Q: What are the target and the starting minibinder?

A: The target, an HPt domain-containing protein from Myroides: MALHYDLGPILQTYNDDQALVNAGLIVFVEESKDLVKKIKIGINEKNYDDVAESMNILMPSLEFLGMEQAIEEASLIEEWAKEKGKTKAVKETFKIFKERVKRARKEIQKDFSL

The starting binder: MTEEEKKVRKKELIEMASEVVDQQEEALVITGTTKYKNQVILARQIINDHMAGKVLFDVEELERFLAKLERTLEKIRAE

Backbone model:
Amino acid sequence: MALHYDLGPILQTYNDDQALVNAGLIVFVEESKDLVKKIKIGINEKNYDDVAESMNILMPSLEFLGMEQAIEEASLIEEWAKEKGKTKAVKETFKIFKERVKRARKEIQKDFSL
Amino acid sequence: MTEEEKKVRKKELIEMASEVVDQQEEALVITGTTKYKNQVILARQIINDHMAGKVLFDVEELERFLAKLERTLEKIRAE
Repeated sequence: MALHYDLGPILQTYNDDQALVNAGLIVFVEESKDLVKKIKIGINEKNYDDVAESMNILMPSLEFLGMEQAIEEASLIEEWAKEKGKTKAVKETFKIFKERVKRARKEIQKDFSL
Repeated sequence: MTEEEKKVRKKELIEMASEVVDQQEEALVITGTTKYKNQVILARQIINDHMAGKVLFDVEELERFLAKLERTLEKIRAE
């Protein structure tokens, strides 16, 4: 069992179609770093629309990978953007979220030789 | 099938998949459901990555992908 992701739910959805699972893994590995960077910049600049847009694109990958803690953190960051919060209010949540996504990406890269 | 025929067929299939996802996106707006929203966003991303050479489905894999997209479209429209 992987430490930072869980493919169980998505394997049920895609009927154990390995090609589709691999495609979803590639999307996460190739896109997540840049999306997290855009979210960081959006938080620092209080560009709430950029945060919401980037998270909307990233959230499907988090759900695909069964990353329940990251989904909770992402939801808090989305709510912060909706409420137009202060940067200080979200920085710790974002820091934890960023590290969790990074660890999942590296674990997937190792496990699937990506 | 020759390699050239496979290349043409793959292009056809990914274009068909993109059209089905276009219809999924429209159906989400019409029905107002969020139940399938994340699957549709991910499907679009997979298509884009395939076209950029990062995901390389063979013909049979694209046919299965397209069939799943069509089934999902039916589910969205039934909402």

The site is mostly helical, with the target's Tyr14, Leu20, Ala23, Val27, Pro60 and Phe64 lying alongside acidic Asp17, Glu30, Glu31 and Glu63. All structures and outcomes here are computed, not measured.

Q: Binder Asn38 touches target Pro60 and hydrogen-bonds to Glu63. Asparagine 38 to tyrosine: keep or toss?

A: Toss; predicted binding worsens. The ring rests against target Met59, Pro60 and Glu63, but the hydrogen bond disappears, as does a salt bridge from binder Arg64 to target Asp17. The added packing probably cannot repay those losses.

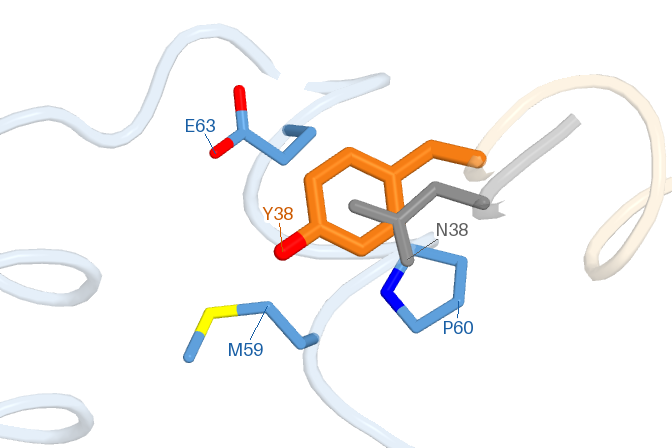
Asparagine 38 to tyrosine near target Met59, Pro60 and Glu63, with the old side chain gray, the new one orange and target residues blue. Only one of the repeated predictions is pictured each time, with dashes for its possible hydrogen bonds; only those that persist from model to model count as bonds in the text.

Q: Binder Lys68 meets the target through a salt bridge to Asp17, a hydrogen bond to Tyr14's backbone and contact with Leu20. Does lysine 68 to arginine lose affinity?

A: Yes, predicted affinity falls sharply, and no reliable binding pose emerges. The charge is conserved, so arginine's broader tip may be a poor fit.

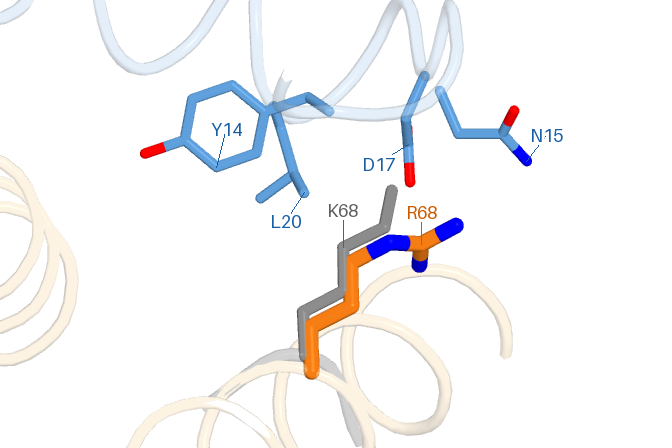
Lysine 68 to arginine, overlaid on the reference pose, with target Tyr14, Asp17 and Leu20.

Q: Which binds more tightly, the reference or a lysine 68 to glycine variant?

A: The reference, by a wide predicted margin. The variant's placement is uncertain. Glycine removes the side chain behind those contacts and may also loosen the binder's third helix.

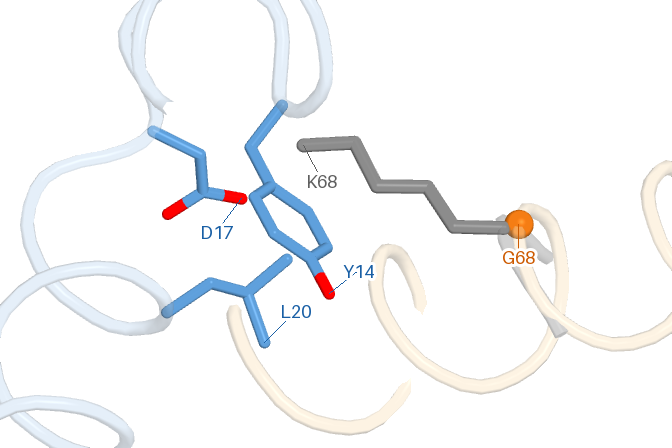
Lysine 68 to glycine, overlaid on the reference pose, with target Tyr14, Asp17 and Leu20.

Q: In that same helix, Glu61 touches target Ala19. Would glutamate 61 to phenylalanine disrupt binding?

A: Yes, severely in the prediction, leaving no trustworthy pose. A large ring may be hard to accommodate here.

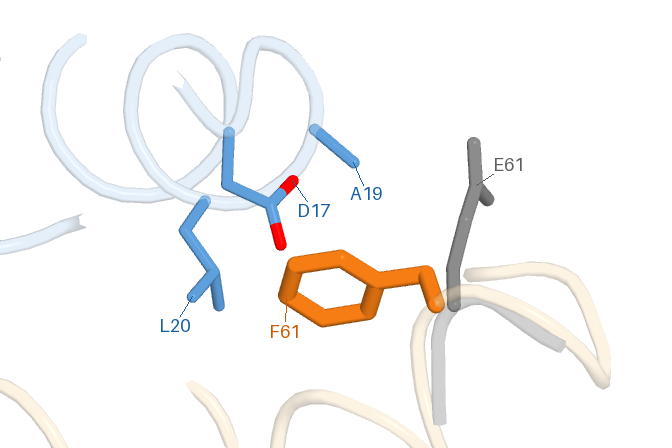
Glutamate 61 to phenylalanine, overlaid on the reference pose, with target Asp17, Ala19 and Leu20.

Q: I'm considering ordering glutamate 61 to methionine. Is it better or worse than the reference?

A: Worse; expected binding drops, though less than with phenylalanine. The pose is again doubtful, but both results suggest that this position disfavors hydrophobic bulk.

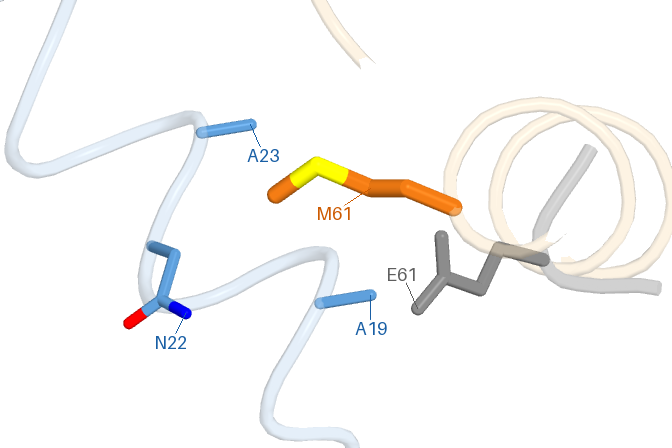
Glutamate 61 to methionine, with target Ala19, Asn22 and Ala23.

Q: Gln45, in the binder's second helix, lies against target Val27. In which direction does glutamine 45 to leucine push binding?

A: Downward, as modelled. Leucine seems a natural partner for valine, but glutamine's polar tip may matter. Without a dependable pose, the cause stays open.

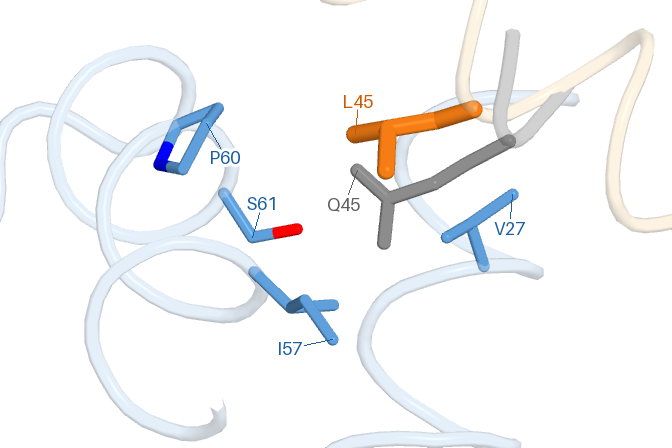
Glutamine 45 to leucine, with target Val27, Ile57, Pro60 and Ser61.

Q: Arg71, in the binder's third helix, has no steady target contact. Arginine 71 to aspartate: keep or toss?

A: Keep; predicted binding improves greatly, and this becomes the reference. Asp71 has no steady contact either, but binder Lys54 gains a salt bridge to target Glu31, and binder Lys68 a hydrogen bond to target Thr13's backbone. The effect looks indirect: reversing the charge may change how the helix and neighboring side chains settle.

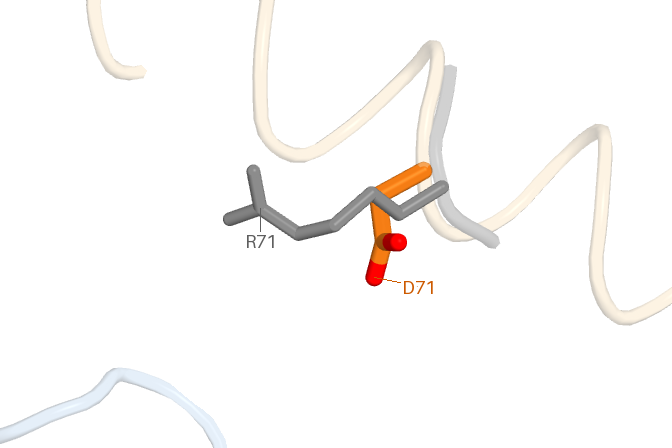
Arginine 71 to aspartate, with no target residue close enough to draw.

Q: Besides that bond, binder Lys68 now leans on target Tyr14 and Leu20. Does lysine 68 to isoleucine lose affinity?

A: No, it gains predicted affinity and joins Asp71 in the reference. Ile68 sits against target Tyr14. Binder Asn38 and Gln39 both reach target Phe64, and Gln39 also meets Thr13, while binder Phe57 leaves target Ala19. A compact hydrophobic side chain plausibly suits the tyrosine ring, although arginine and glycine are judged without Asp71, so the comparison is imperfect.

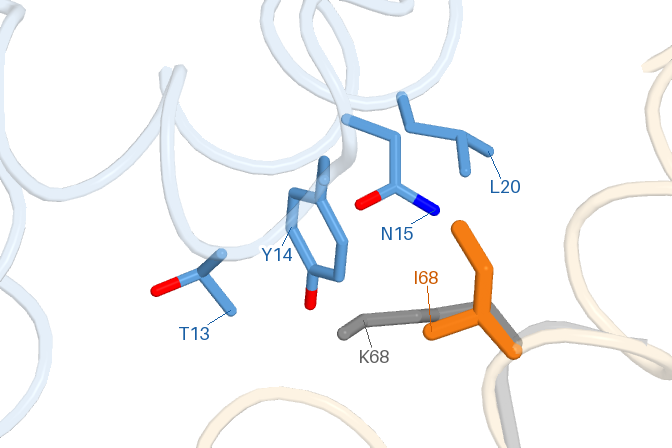
Lysine 68 to isoleucine, with target Thr13, Tyr14, Asn15 and Leu20.

Q: Phe57, in a binder loop, covers target Leu20 and Ala23. Which binds more tightly, phenylalanine 57 to alanine or the reference?

A: The reference is predicted to, by far. The variant finds no convincing pose, probably because a methyl group cannot cover that hydrophobic patch.

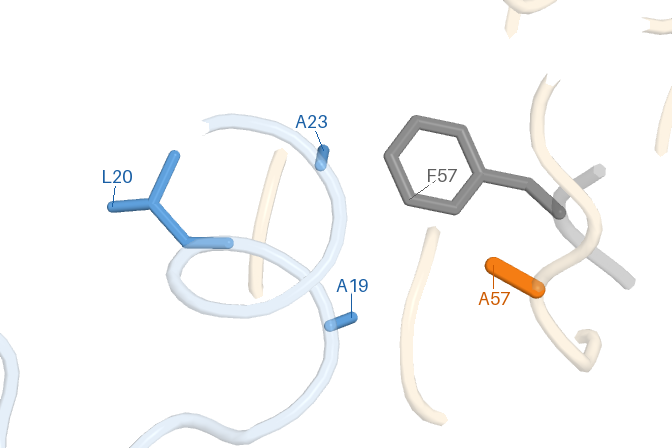
Phenylalanine 57 to alanine, with target Ala19, Leu20 and Ala23.

Q: Would phenylalanine 57 to isoleucine disrupt binding?

A: Yes, computed binding suffers badly. The isoleucine only grazes target Ala23. Hydrophobicity alone seems insufficient, and branching next to the backbone may hold it away from the patch.

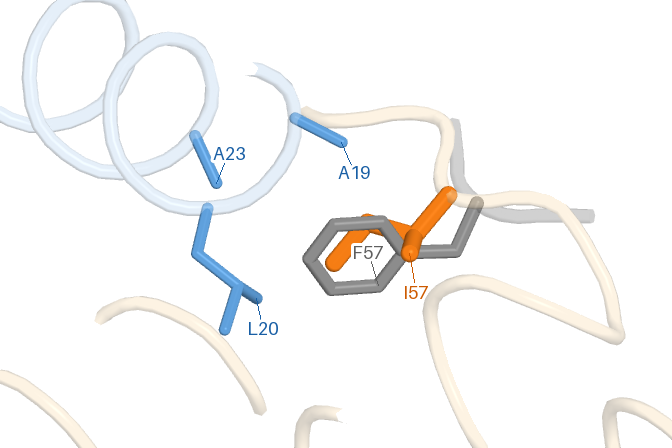
Phenylalanine 57 to isoleucine, with target Ala19, Leu20 and Ala23.

Q: And if I order phenylalanine 57 to leucine, is that better or worse?

A: Better; predicted binding improves, and Leu57 enters the reference. It nestles against target Ala19 and Leu20, while target Val27 trades contact with binder Ile46 for binder Asp49. Leucine branches farther out than isoleucine, which may provide reach without phenylalanine's bulk.

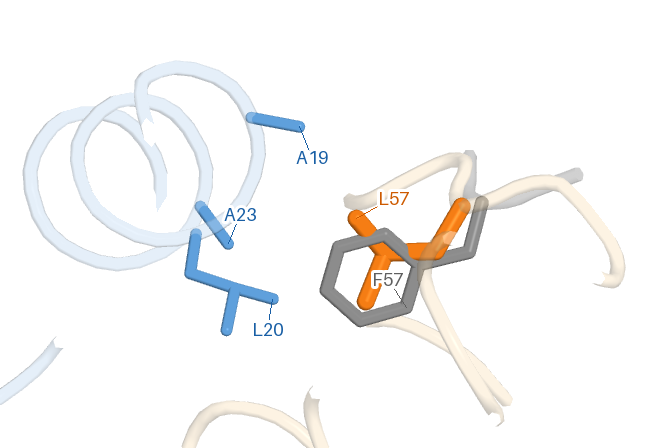
Phenylalanine 57 to leucine, with target Ala19, Leu20 and Ala23.

Q: Binder Phe65, in the third helix, also touches target Leu20. Which way does phenylalanine 65 to tyrosine push binding?

A: Steeply downward in the prediction. Tyrosine still touches Leu20, and binder Asp49 slips off target Val27, which hardly explains so large a drop. Burying the added hydroxyl may be costly.

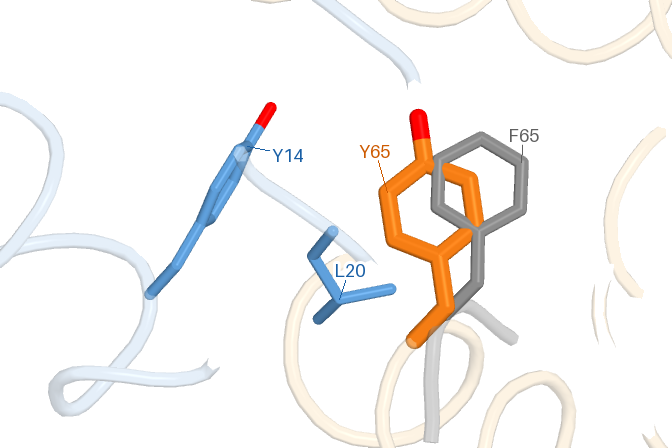
Phenylalanine 65 to tyrosine, with target Tyr14 and Leu20.

Q: Asp49, in the binder's second helix, touches target Val27 and the like-charged Glu31. Aspartate 49 to histidine: keep or toss?

A: Either. Predicted binding is about the same, so the reference retains aspartate. Histidine touches target Val27, Glu30 and Glu31 and hydrogen-bonds to Glu31, while binder Lys54 moves its salt bridge from Glu31 to Glu30. Binder Gln45 and Phe65 also add contacts, yet the rearrangement apparently brings no net benefit.

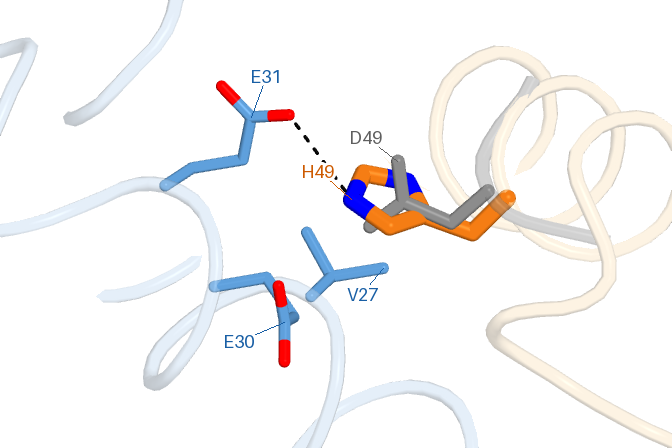
Aspartate 49 to histidine, with target Val27, Glu30 and Glu31.

Q: Binder Glu61 still rests on target Ala19. Does glutamate 61 to glycine lose affinity?

A: No, modelled affinity is roughly preserved, and the reference stands. Glycine merely brushes target Leu20. Glutamate's contact thus seems dispensable, at least in this background, suggesting that phenylalanine and methionine suffer from what they add.

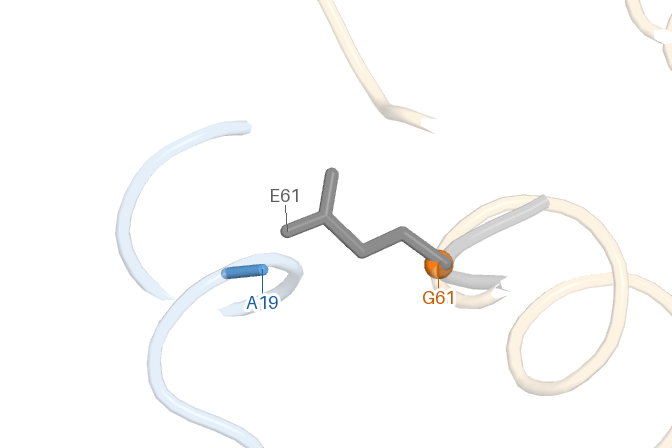
Glutamate 61 to glycine, with target Ala19.

Q: Lys75, farther along the binder's third helix, makes no lasting target contact. Which binds more tightly, lysine 75 to alanine or the reference?

A: Neither; the predictions look equivalent, and lysine stays. Alanine also sits clear of the target, which likely explains the indifference.

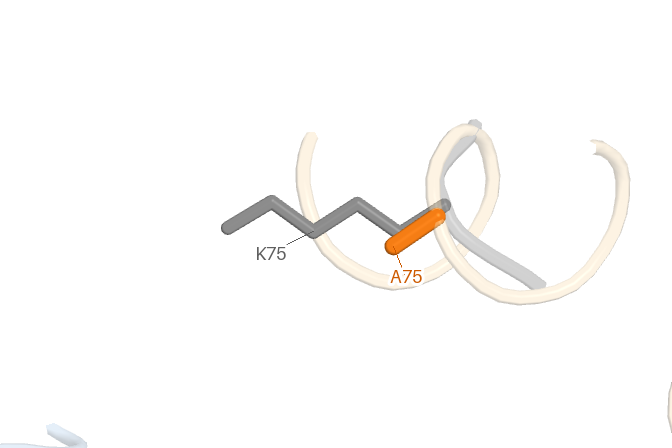
Lysine 75 to alanine, with no target residue close enough to draw.

Q: Ala43, in the binder's second helix, just skims target Tyr14. Would alanine 43 to methionine disrupt binding?

A: Yes, predicted binding is much weaker. Methionine still only skims Tyr14. Binder Gln39 gains a hydrogen bond to that tyrosine but leaves target Thr13, binder Lys37 loses its hydrogen bond to target Asn56, and binder Asn38 leaves target Phe64. The bulk probably nudges the helix out of position.

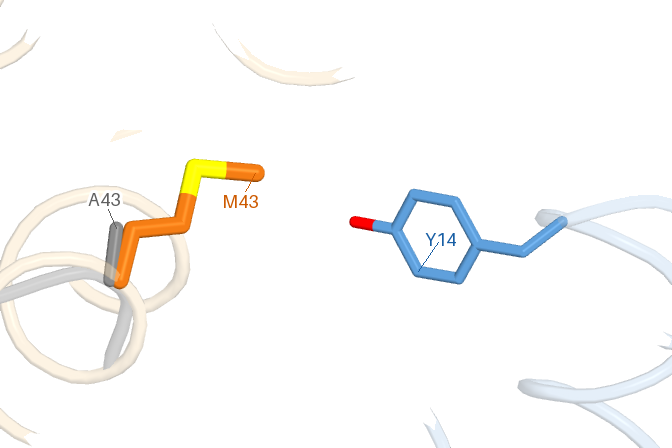
Alanine 43 to methionine, with target Tyr14.

Q: Which variant ranks best overall?

A: The one combining three substitutions: arginine 71 to aspartate, lysine 68 to isoleucine and phenylalanine 57 to leucine. It is predicted to bind far better than the start, with a confidently modelled interface.

Its sequence: MTEEEKKVRKKELIEMASEVVDQQEEALVITGTTKYKNQVILARQIINDHMAGKVLLDVEELERFLAILEDTLEKIRAE

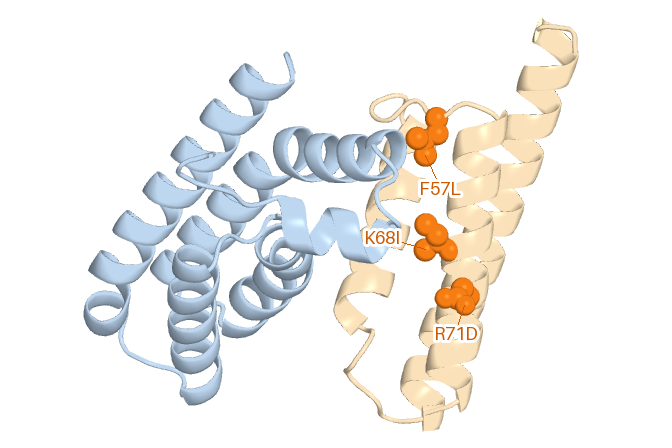
The whole final complex, with the target pale blue, the binder pale orange and side chains that differ from the start as orange spheres.

Q: What does this target want from a binder?

A: The predictions favor well-fitted hydrophobic side chains against target Tyr14, Ala19 and Leu20: leucine at binder position 57, phenylalanine at 65 and isoleucine at 68. In the binder's second helix, they favor asparagine at 38, bonding to target Glu63, glutamine at 45 and a small residue at 43. Binder Ile41, Leu42, Ile46 and Val55 add packing, and Lys54 and Arg64 pair with target acids, though no variant tests them. Away from direct contact, aspartate is strongly preferred to arginine at 71.

They disfavor hydrophobic bulk at binder positions 43 and 61, tyrosine at 38 or 65, leucine at 45, alanine or isoleucine at 57, and arginine or glycine at 68. Shape appears to matter as much as chemical class, and extra contacts alone do not ensure tighter predicted binding.